A binder for this site on adenosylmethionine--8-amino-7-oxononanoate transaminase from Planctomycetia faces a mixed chemical problem. Hydrophobic side chains lie among glutamates and an arginine, so the binder must cover greasy surface without stranding charges away from water.

Target sequence: MAAKLVGSITAISESGDLISDISHDQLADAPRDEKTTITCDEHRTLGIYPADHQQPEMTYVAVMGGSGFLELCIVGESAAAFLGIRPGAKVEISW

Starting antibody Fv: VH: QVQLQESGPGLVKPSETLSLTCTVSGFSVTDSANHWVRQAPGKGLEWLGVIFRSGRTHYNTPFTSRLTISVDTSKNQFSLKLSSVTAADTAVYYCARMKGMVFRHWGQGTLVTVSS VL: EIVLTQSPDFQSVTPKEKVTITCRASQSVIFYLHWYQQKPDQSPKLLIKHADTLESGIPSRFSGSGSGTDFTLTINSLEAEDAATYYCQQSKTLPLTFGQGTKLEIK

The predicted pose of the binder on its target:
């Protein structure tokens, strides 16, 4: 049976990262690898990365950063601007 | 209604600078990433570069020494300058708006011919 | 740079038939592969975004599938107005790249 978490984007950081209301604790059972799909609007990405990941510039990544919440990022760019995602958008995490 | 329209000279002499302007309406030029794409006659689409909301630019590798993309927020325009042109730069030039990681809106395209 | 290779380069097709166009990426683009239609003397028009999502206003006879490196555009029942050149495009990695195009003509 597939597992699923649902949350929303609550804020945009100064650098344009999308901050969700999905906490580290809520994700305790979610795999961090490509088994886990993160969906927000029409945009999907695979896996959940630590804040110190080395993903290439322009890569769309889901990050468990220092905020304590799941963040959606574009490396080196504003995720909010580049993806067109606004606060209130639904975030789904499935595995 | 979102619109983009290219403007500029249709004929440019070799070694000179090709200069085009994209006038946008229905959105602010600072609300999206703004791109230039060209298409040589009978050929495929070629991405030239982007200017992001921040003002940062990224140019396709063959053009890094010749291409400048800039924005004029007061006129709601963004522009392309391509220096030292040759006949190989003859193409239809499109401005395009990227939102949501796709080219959602395109200008009509303007043919620029490089010829003596 | 990610190279996108389309197949076929050209296809002459009969109306009402199913058409399949493929796009292969030289490295994974995950889901960041999009399809555009371009008719003569027109700018490109978005058909399919993010591998498989139909753009609003595009007829349901168009569909997309695939992920990673192998992608397909399908037209289930070709209509005369579908004669055009079709391009795949990736937005995973700069520089952005297009496939070389697939031209469809009506027989």
């Amino acid at each position: 049976m597939a597992a699923k978490l649902v949350g929303s984007i609550t804020a945009i950081s100064e650098s344009g990262d999308l901050i969700s209301d999905i906490s580290h604790d809520q994700l305790a059972d979610a795999p961090r690898d490509e088994k886990t799909t993160i969906t927000c609007d029409e945009h999907r990405t695979l896996g959940i990365y630590p804040a110190d990941h080395q993903q290439p510039e322009m890569t769309y990544v889901a990050v468990m950063g220092g905020s304590g919440f799941l963040e959606l990022c574009i490396v080196g760019e504003s995720a909010a601007a580049f993806l067109g995602i606004r606060p209130g958008a639904k975030v789904e995490i499935s595995w | 209604q979102v619109q983009l329209q290219e403007s500029g000279p249709g004929l440019v002499k070799p070694s000179e600078t090709l200069s085009l302007t994209c006038t946008v309406s229905g959105f602010s030029v600072t609300d999206s990433a703004n791109h230039w794409v060209r298409q040589a006659p009978g050929k495929g689409l070629e991405w030239l570069g982007v200017i992001f909301r921040s003002g940062r630019t990224h140019y396709n590798t063959p053009f890094t020494s010749r291409l400048t993309i800039s924005v004029d927020t007061s006129k709601n325009q963004f522009s392309l300058k391509l220096s030292s042109v040759t006949a190989a730069d003859t193409a239809v030039y499109y401005c395009a708006r990227m939102k949501g990681m796709v080219f959602r809106h395109w200008g009509q395209g303007t043919l620029v011919t490089v010829s003596s | 740079e990610i190279v996108l290779t389309q197949s076929p380069d050209f296809q002459s097709v009969t109306p009402k038939e199913k058409v399949t166009i493929t796009c292969r990426a030289s490295q994974s683009v995950i889901f960041y592969l999009h399809w555009y239609q371009q008719k003569p003397d027109q700018s490109p028009k978005l058909l399919i975004k993010h591998a498989d999502t139909l753009e609003s206003g595009i007829p349901s006879r168009f569909s997309g599938s695939g992920s990673g490196t192998d992608f397909t555009l399908t037209i289930n029942s070709l209509e005369a107005e579908d004669a055009a050149t079709y391009y795949c495009q990736q937005s995973k990695t700069l520089p952005l790249t297009f496939g070389q195009g697939t031209k469809l003509e009506i027989k």

Structures and outcomes alike come from comparing computed models, not from measurement. Numbering is sequential along each chain. Binder residues are marked heavy-chain or light-chain, and all others belong to the target.

Trial 1. What does heavy-chain R56S with light-chain L94V do?

Result: A predicted loss. Heavy-chain Arg56 forms salt bridges with target Glu57 and Glu77 and hydrogen-bonds to the Gly76 backbone, whereas serine only grazes Glu57. Light-chain Val94 keeps the contact with Met58, so the missing arginine is the likelier cause.

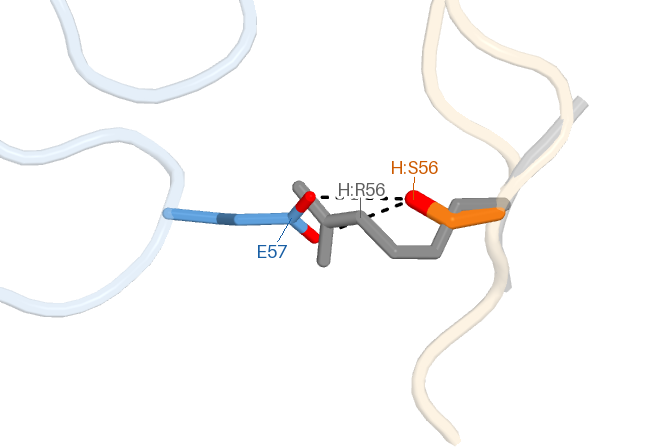
Heavy-chain R56S near target Glu57, with the old binder laid onto the new pose, the old side chain gray, the new orange and target residues blue. Here and below, any dashes link polar atoms that lie close in one sampled model; a bond that most other predictions lack is treated as absent in the text.

Trial 2. How does heavy-chain R53I/G100A with light-chain F31L/L94E fare?

Result: It underperforms badly in silico. The original residues contact target Ala81, Phe82, Arg44, Leu46 and Met58. The variant cannot be placed reliably, so no single mutation can be blamed.

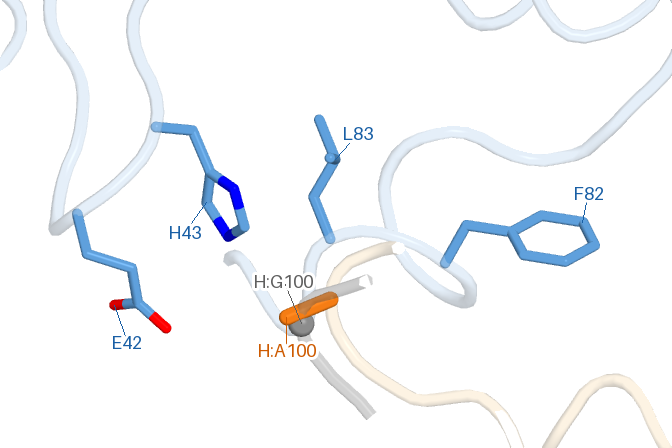
Heavy-chain G100A with target Glu42, His43, Phe82 and Leu83.

Trial 3. What follows from heavy-chain M101E with light-chain Y32G?

Result: A large predicted loss, with no dependable pose. The methionine lies against target Phe82 and Leu83, while the tyrosine meets Tyr60 and hydrogen-bonds to the Arg44 backbone. A charge among hydrophobic residues and a gap left by glycine could both be costly.

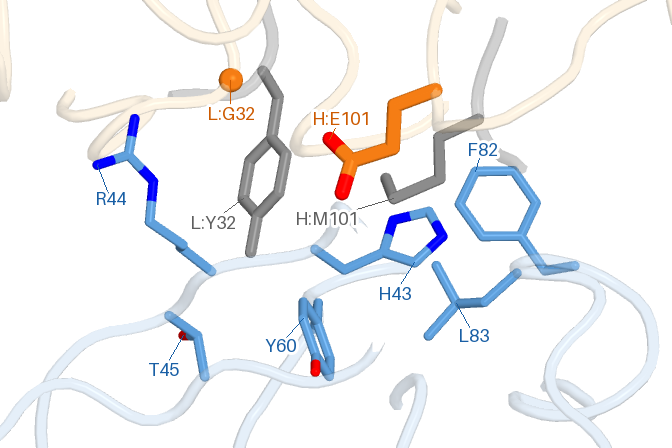
Heavy-chain M101E and light-chain Y32G with target Arg44, Tyr60, Phe82 and Leu83.

Trial 4. How does heavy-chain F52Y with light-chain F31Y/Y32F/L94I compare?

Result: It is expected to hurt greatly. Both original phenylalanines gain hydroxyls, one beside target Met58 and Glu77, the other beside Arg44 and Leu46. These may be awkward to bury, but the pose is too uncertain to tell.

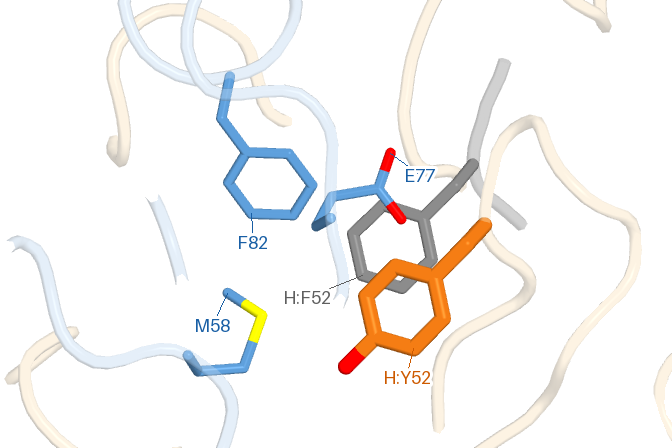
Heavy-chain F52Y with target Met58, Glu77 and Phe82.

Trial 5. What if heavy-chain F52Y accompanies light-chain L94D?

Result: The predicted loss is large, and the placement unreliable. Both original side chains rest on target Met58, which plausibly makes a poor neighbour for a hydroxyl or a carboxylate.

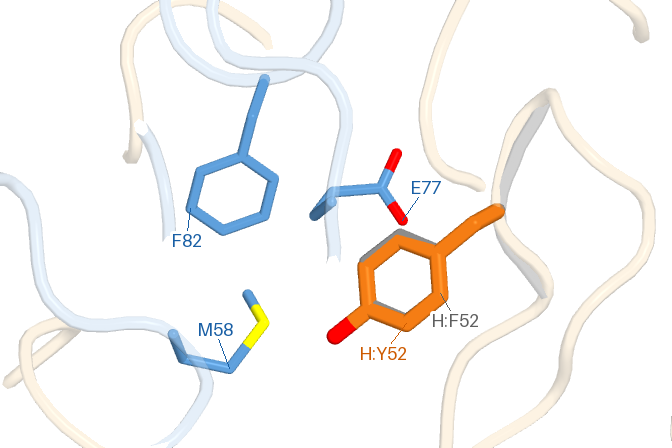
Heavy-chain F52Y, laid onto the earlier design's pose, with target Met58, Glu77 and Phe82.

Trial 6. What comes of heavy-chain F52N with light-chain H50R?

Result: The pair underperforms severely in silico, without a trustworthy pose. Asparagine removes the ring against target Met58, and arginine replaces a histidine fitted to Glu42, His43 and Arg44. Either could be responsible.

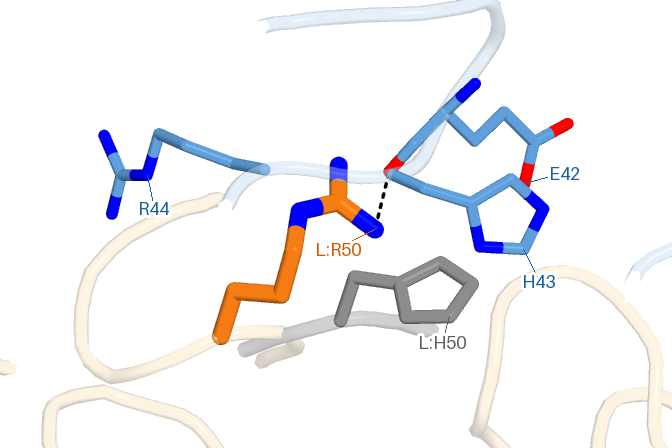
Light-chain H50R with target Glu42, His43 and Arg44.

Trial 7. How does heavy-chain F52G/G100F perform?

Result: It brings a large predicted loss and no credible arrangement. One ring disappears beside target Met58, while another replaces a glycine whose backbone bonds to that of Phe82, perhaps crowding this close approach.

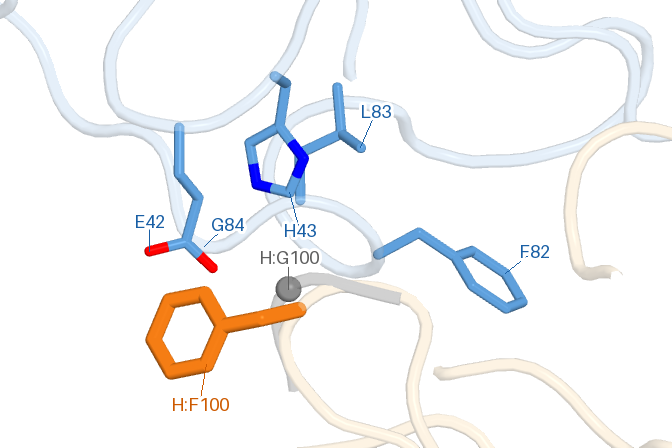
Heavy-chain G100F with target Glu42, His43, Phe82, Leu83 and Gly84.

Trial 8. What does light-chain Y32Q/T93S do?

Result: A predicted gain, making this the best design so far. Glutamine gives up the tyrosine's hydrogen bond and only brushes target Arg44 and Tyr60. Light-chain position 93 has no stable contact before or after, but light-chain Leu96 now reaches Met58. The smaller residues may let the loops settle, though the contacts do not fully explain the gain.

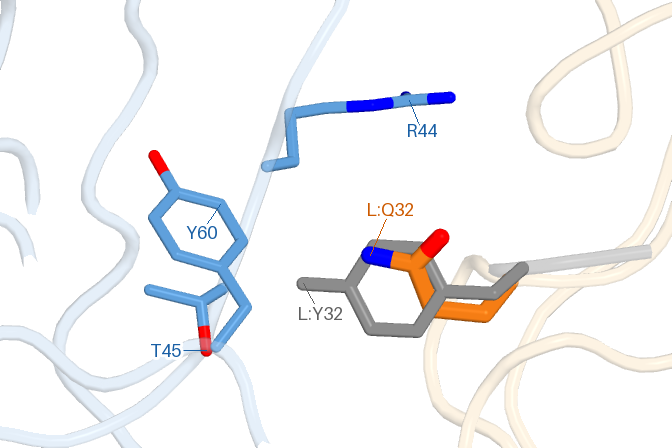
Light-chain Y32Q with target Arg44, Thr45 and Tyr60.

Trial 9. With those mutations kept, how does light-chain F31Y/L94M fare?

Result: It underperforms in silico. Tyrosine retains target Arg44 but loses Leu46, and methionine scarcely reaches Met58. The heavy chain gains a contact with Glu57 but loses others with Phe82, Ala81 and Gly76, suggesting a shift across the interface.

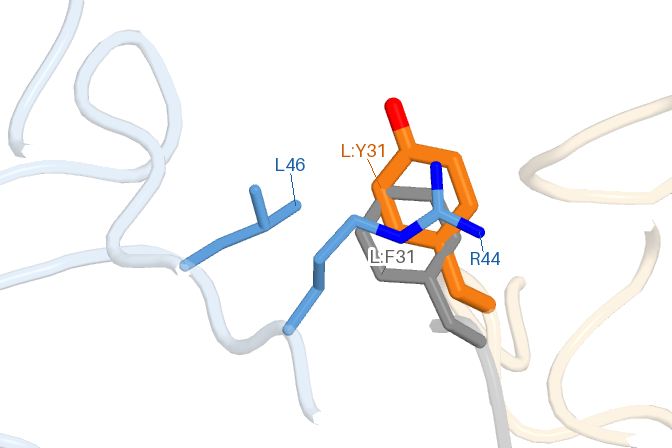
Light-chain F31Y with target Arg44 and Leu46.

Trial 10. What follows from heavy-chain R56H/M101V with light-chain I30Y/D52E?

Result: These mutations are expected to hurt severely. They put at risk the salt bridges to target Glu57, Glu77 and Arg44, along with packing around Ile74 and Leu46. Without a reliable pose, the cause stays unresolved.

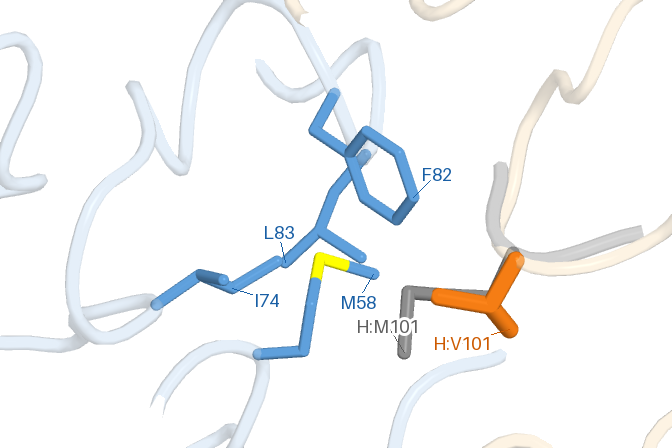
Heavy-chain M101V with target Met58, Ile74, Phe82 and Leu83.

Trial 11. What comes of heavy-chain M101F with light-chain K92H?

Result: A large predicted gain, and both mutations carry forward. Phenylalanine keeps the methionine's contacts with target Ile74, Phe82 and Leu83 and adds Met58 and Tyr60. Histidine drops the lysine's faint contacts with Met58 and Thr59, and light-chain His50 stops packing against His43. Fuller coverage of the hydrophobic patch is the likely reason, although neither mutation is tested alone.

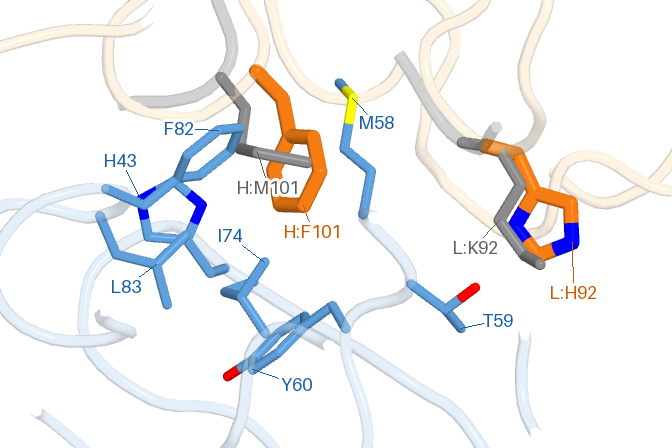
Heavy-chain M101F and light-chain K92H with target Met58, Thr59, Tyr60, Ile74, Phe82 and Leu83.

Trial 12. How does heavy-chain A33N with light-chain I30A compare?

Result: A predicted tie, so neither is kept. Heavy-chain position 33 still only skims target Phe82, and light-chain Ala30 holds Leu46 but loses Thr45. New hydrogen bonds to Glu57 and Glu34 may offset losses elsewhere, including the backbone bond between heavy-chain Gly100 and target Phe82.

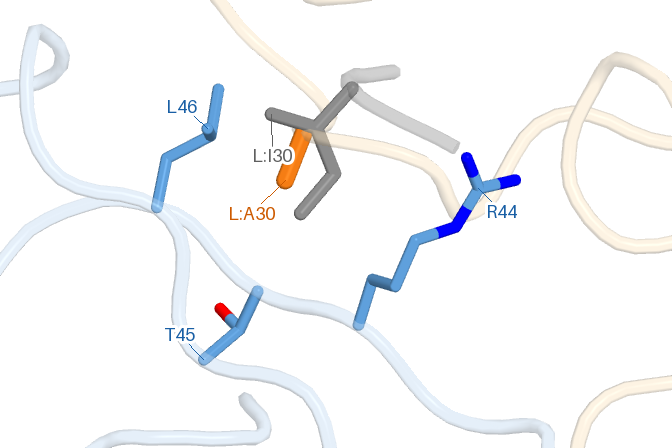
Light-chain I30A with target Arg44, Thr45 and Leu46.

Trial 13. What does heavy-chain S54T with light-chain F31I do?

Result: In silico, it underperforms by a wide margin. Local contacts hardly explain this: threonine grazes target Glu77 as serine does, and isoleucine still meets Arg44 and Leu46. Elsewhere, contacts appear at Thr59 and Pro56 while some with Phe82, Met58 and Thr45 vanish, hinting that the binder shifts.

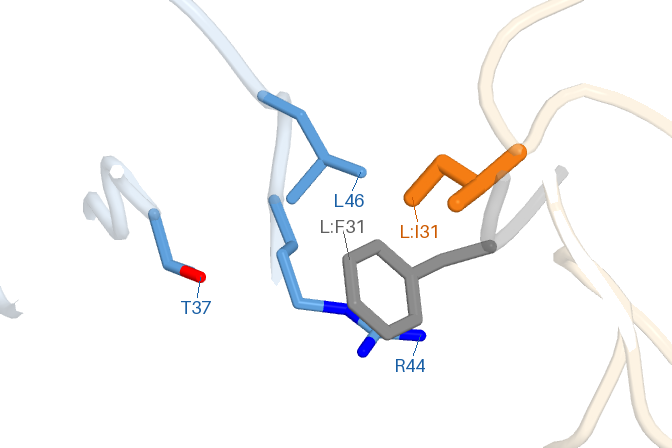
Light-chain F31I with target Thr37, Arg44 and Leu46.

Trial 14. How does heavy-chain F101W with light-chain H50Y perform?

Result: A large predicted loss. Tryptophan touches the same target residues as phenylalanine, while tyrosine trades the histidine's hydrogen bond to Glu42 for bonding and packing with His43. The larger rings may fit poorly, but the contacts alone do not account for the drop.

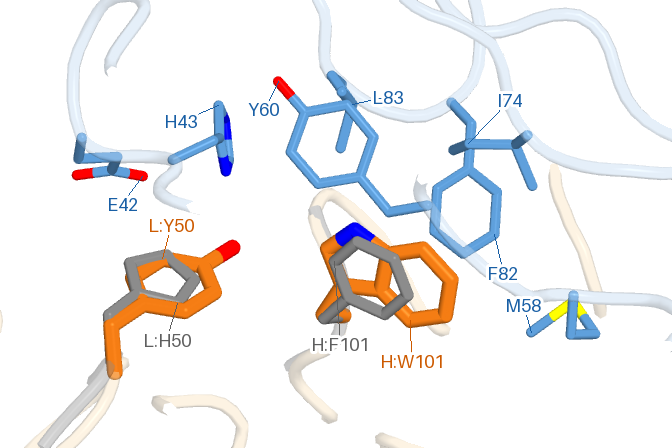
Heavy-chain F101W and light-chain H50Y with target Glu42, His43, Tyr60, Ile74 and Phe82.

Trial 15. What follows from heavy-chain A33N/F101L/F103L with light-chain I30A?

Result: It outperforms the best design so far in silico and replaces it. Heavy-chain Asn33 now rests against target Phe82, and heavy-chain Leu101 keeps the hydrophobic patch except Met58. Heavy-chain position 103 still has no lasting contact, while light-chain Ala30 retains Thr45 and Leu46. Hydrogen bonds to Glu57 and Glu34 appear, although the Phe82 backbone bond and a salt bridge to Glu42 disappear. Since the other two mutations together are neutral in trial 12, one or both leucines probably make the difference in this setting.

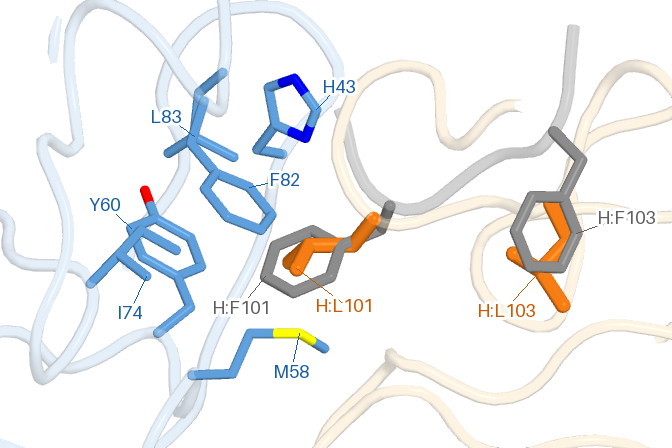
Heavy-chain F101L/F103L with target Met58, Tyr60, Ile74, Phe82 and Leu83.

Trial 16. How does heavy-chain F52Y/S54Y with light-chain S28M/L94H fare?

Result: It is expected to hurt and is not kept. The serines' hydrogen bonds to target Glu77 and Glu34 give way to simple packing. Heavy-chain Tyr52 and light-chain His94 retain only Met58, the latter losing a backbone bond to Glu57. Poorer hydrogen bonding around the glutamates may contribute.

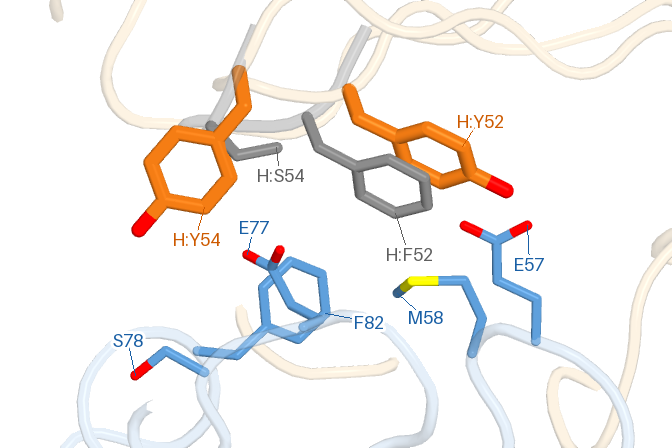
Heavy-chain F52Y/S54Y with target Glu57, Met58, Glu77 and Phe82.

The overall best design comes from trial 15 and carries heavy-chain A33N/M101L/F103L with light-chain I30A/Y32Q/K92H/T93S. It far outperforms the start in silico, with a confidently predicted interface.

Final sequence: VH: QVQLQESGPGLVKPSETLSLTCTVSGFSVTDSNNHWVRQAPGKGLEWLGVIFRSGRTHYNTPFTSRLTISVDTSKNQFSLKLSSVTAADTAVYYCARMKGLVLRHWGQGTLVTVSS VL: EIVLTQSPDFQSVTPKEKVTITCRASQSVAFQLHWYQQKPDQSPKLLIKHADTLESGIPSRFSGSGSGTDFTLTINSLEAEDAATYYCQQSHSLPLTFGQGTKLEIK

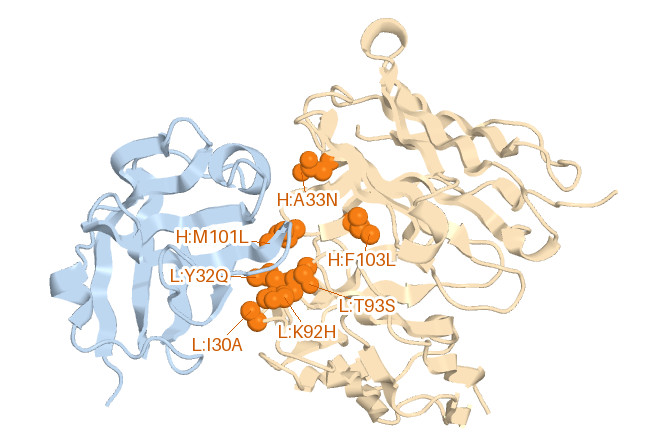
The final complex, with the target pale blue, the binder pale orange and side chains that differ from the start as orange spheres.

The predictions favor a hydrophobic centre with polar partners around it. Heavy-chain position 101 suits leucine or phenylalanine against target Tyr60, Ile74, Phe82 and Leu83. Heavy-chain Phe52 and Met98 and light-chain Leu94 cover target Met58, while light-chain Phe31 lies over target Arg44 and Leu46.

Among polar contacts, the models favor heavy-chain Arg56 pairing with target Glu57 and Glu77, and light-chain Asp52 with target Arg44. Light-chain Gln32 and His50 add hydrogen bonds at that arginine, and heavy-chain Ser54, heavy-chain His58 and light-chain Ser28 bond to the target's glutamates.

The predictions argue against replacing heavy-chain Phe52, Arg56 or Gly100, or light-chain Phe31, His50 or Leu94, and against glutamate, valine or tryptophan at heavy-chain position 101. Each of these warnings rests on combined mutations, so it marks a risk without isolating a cause.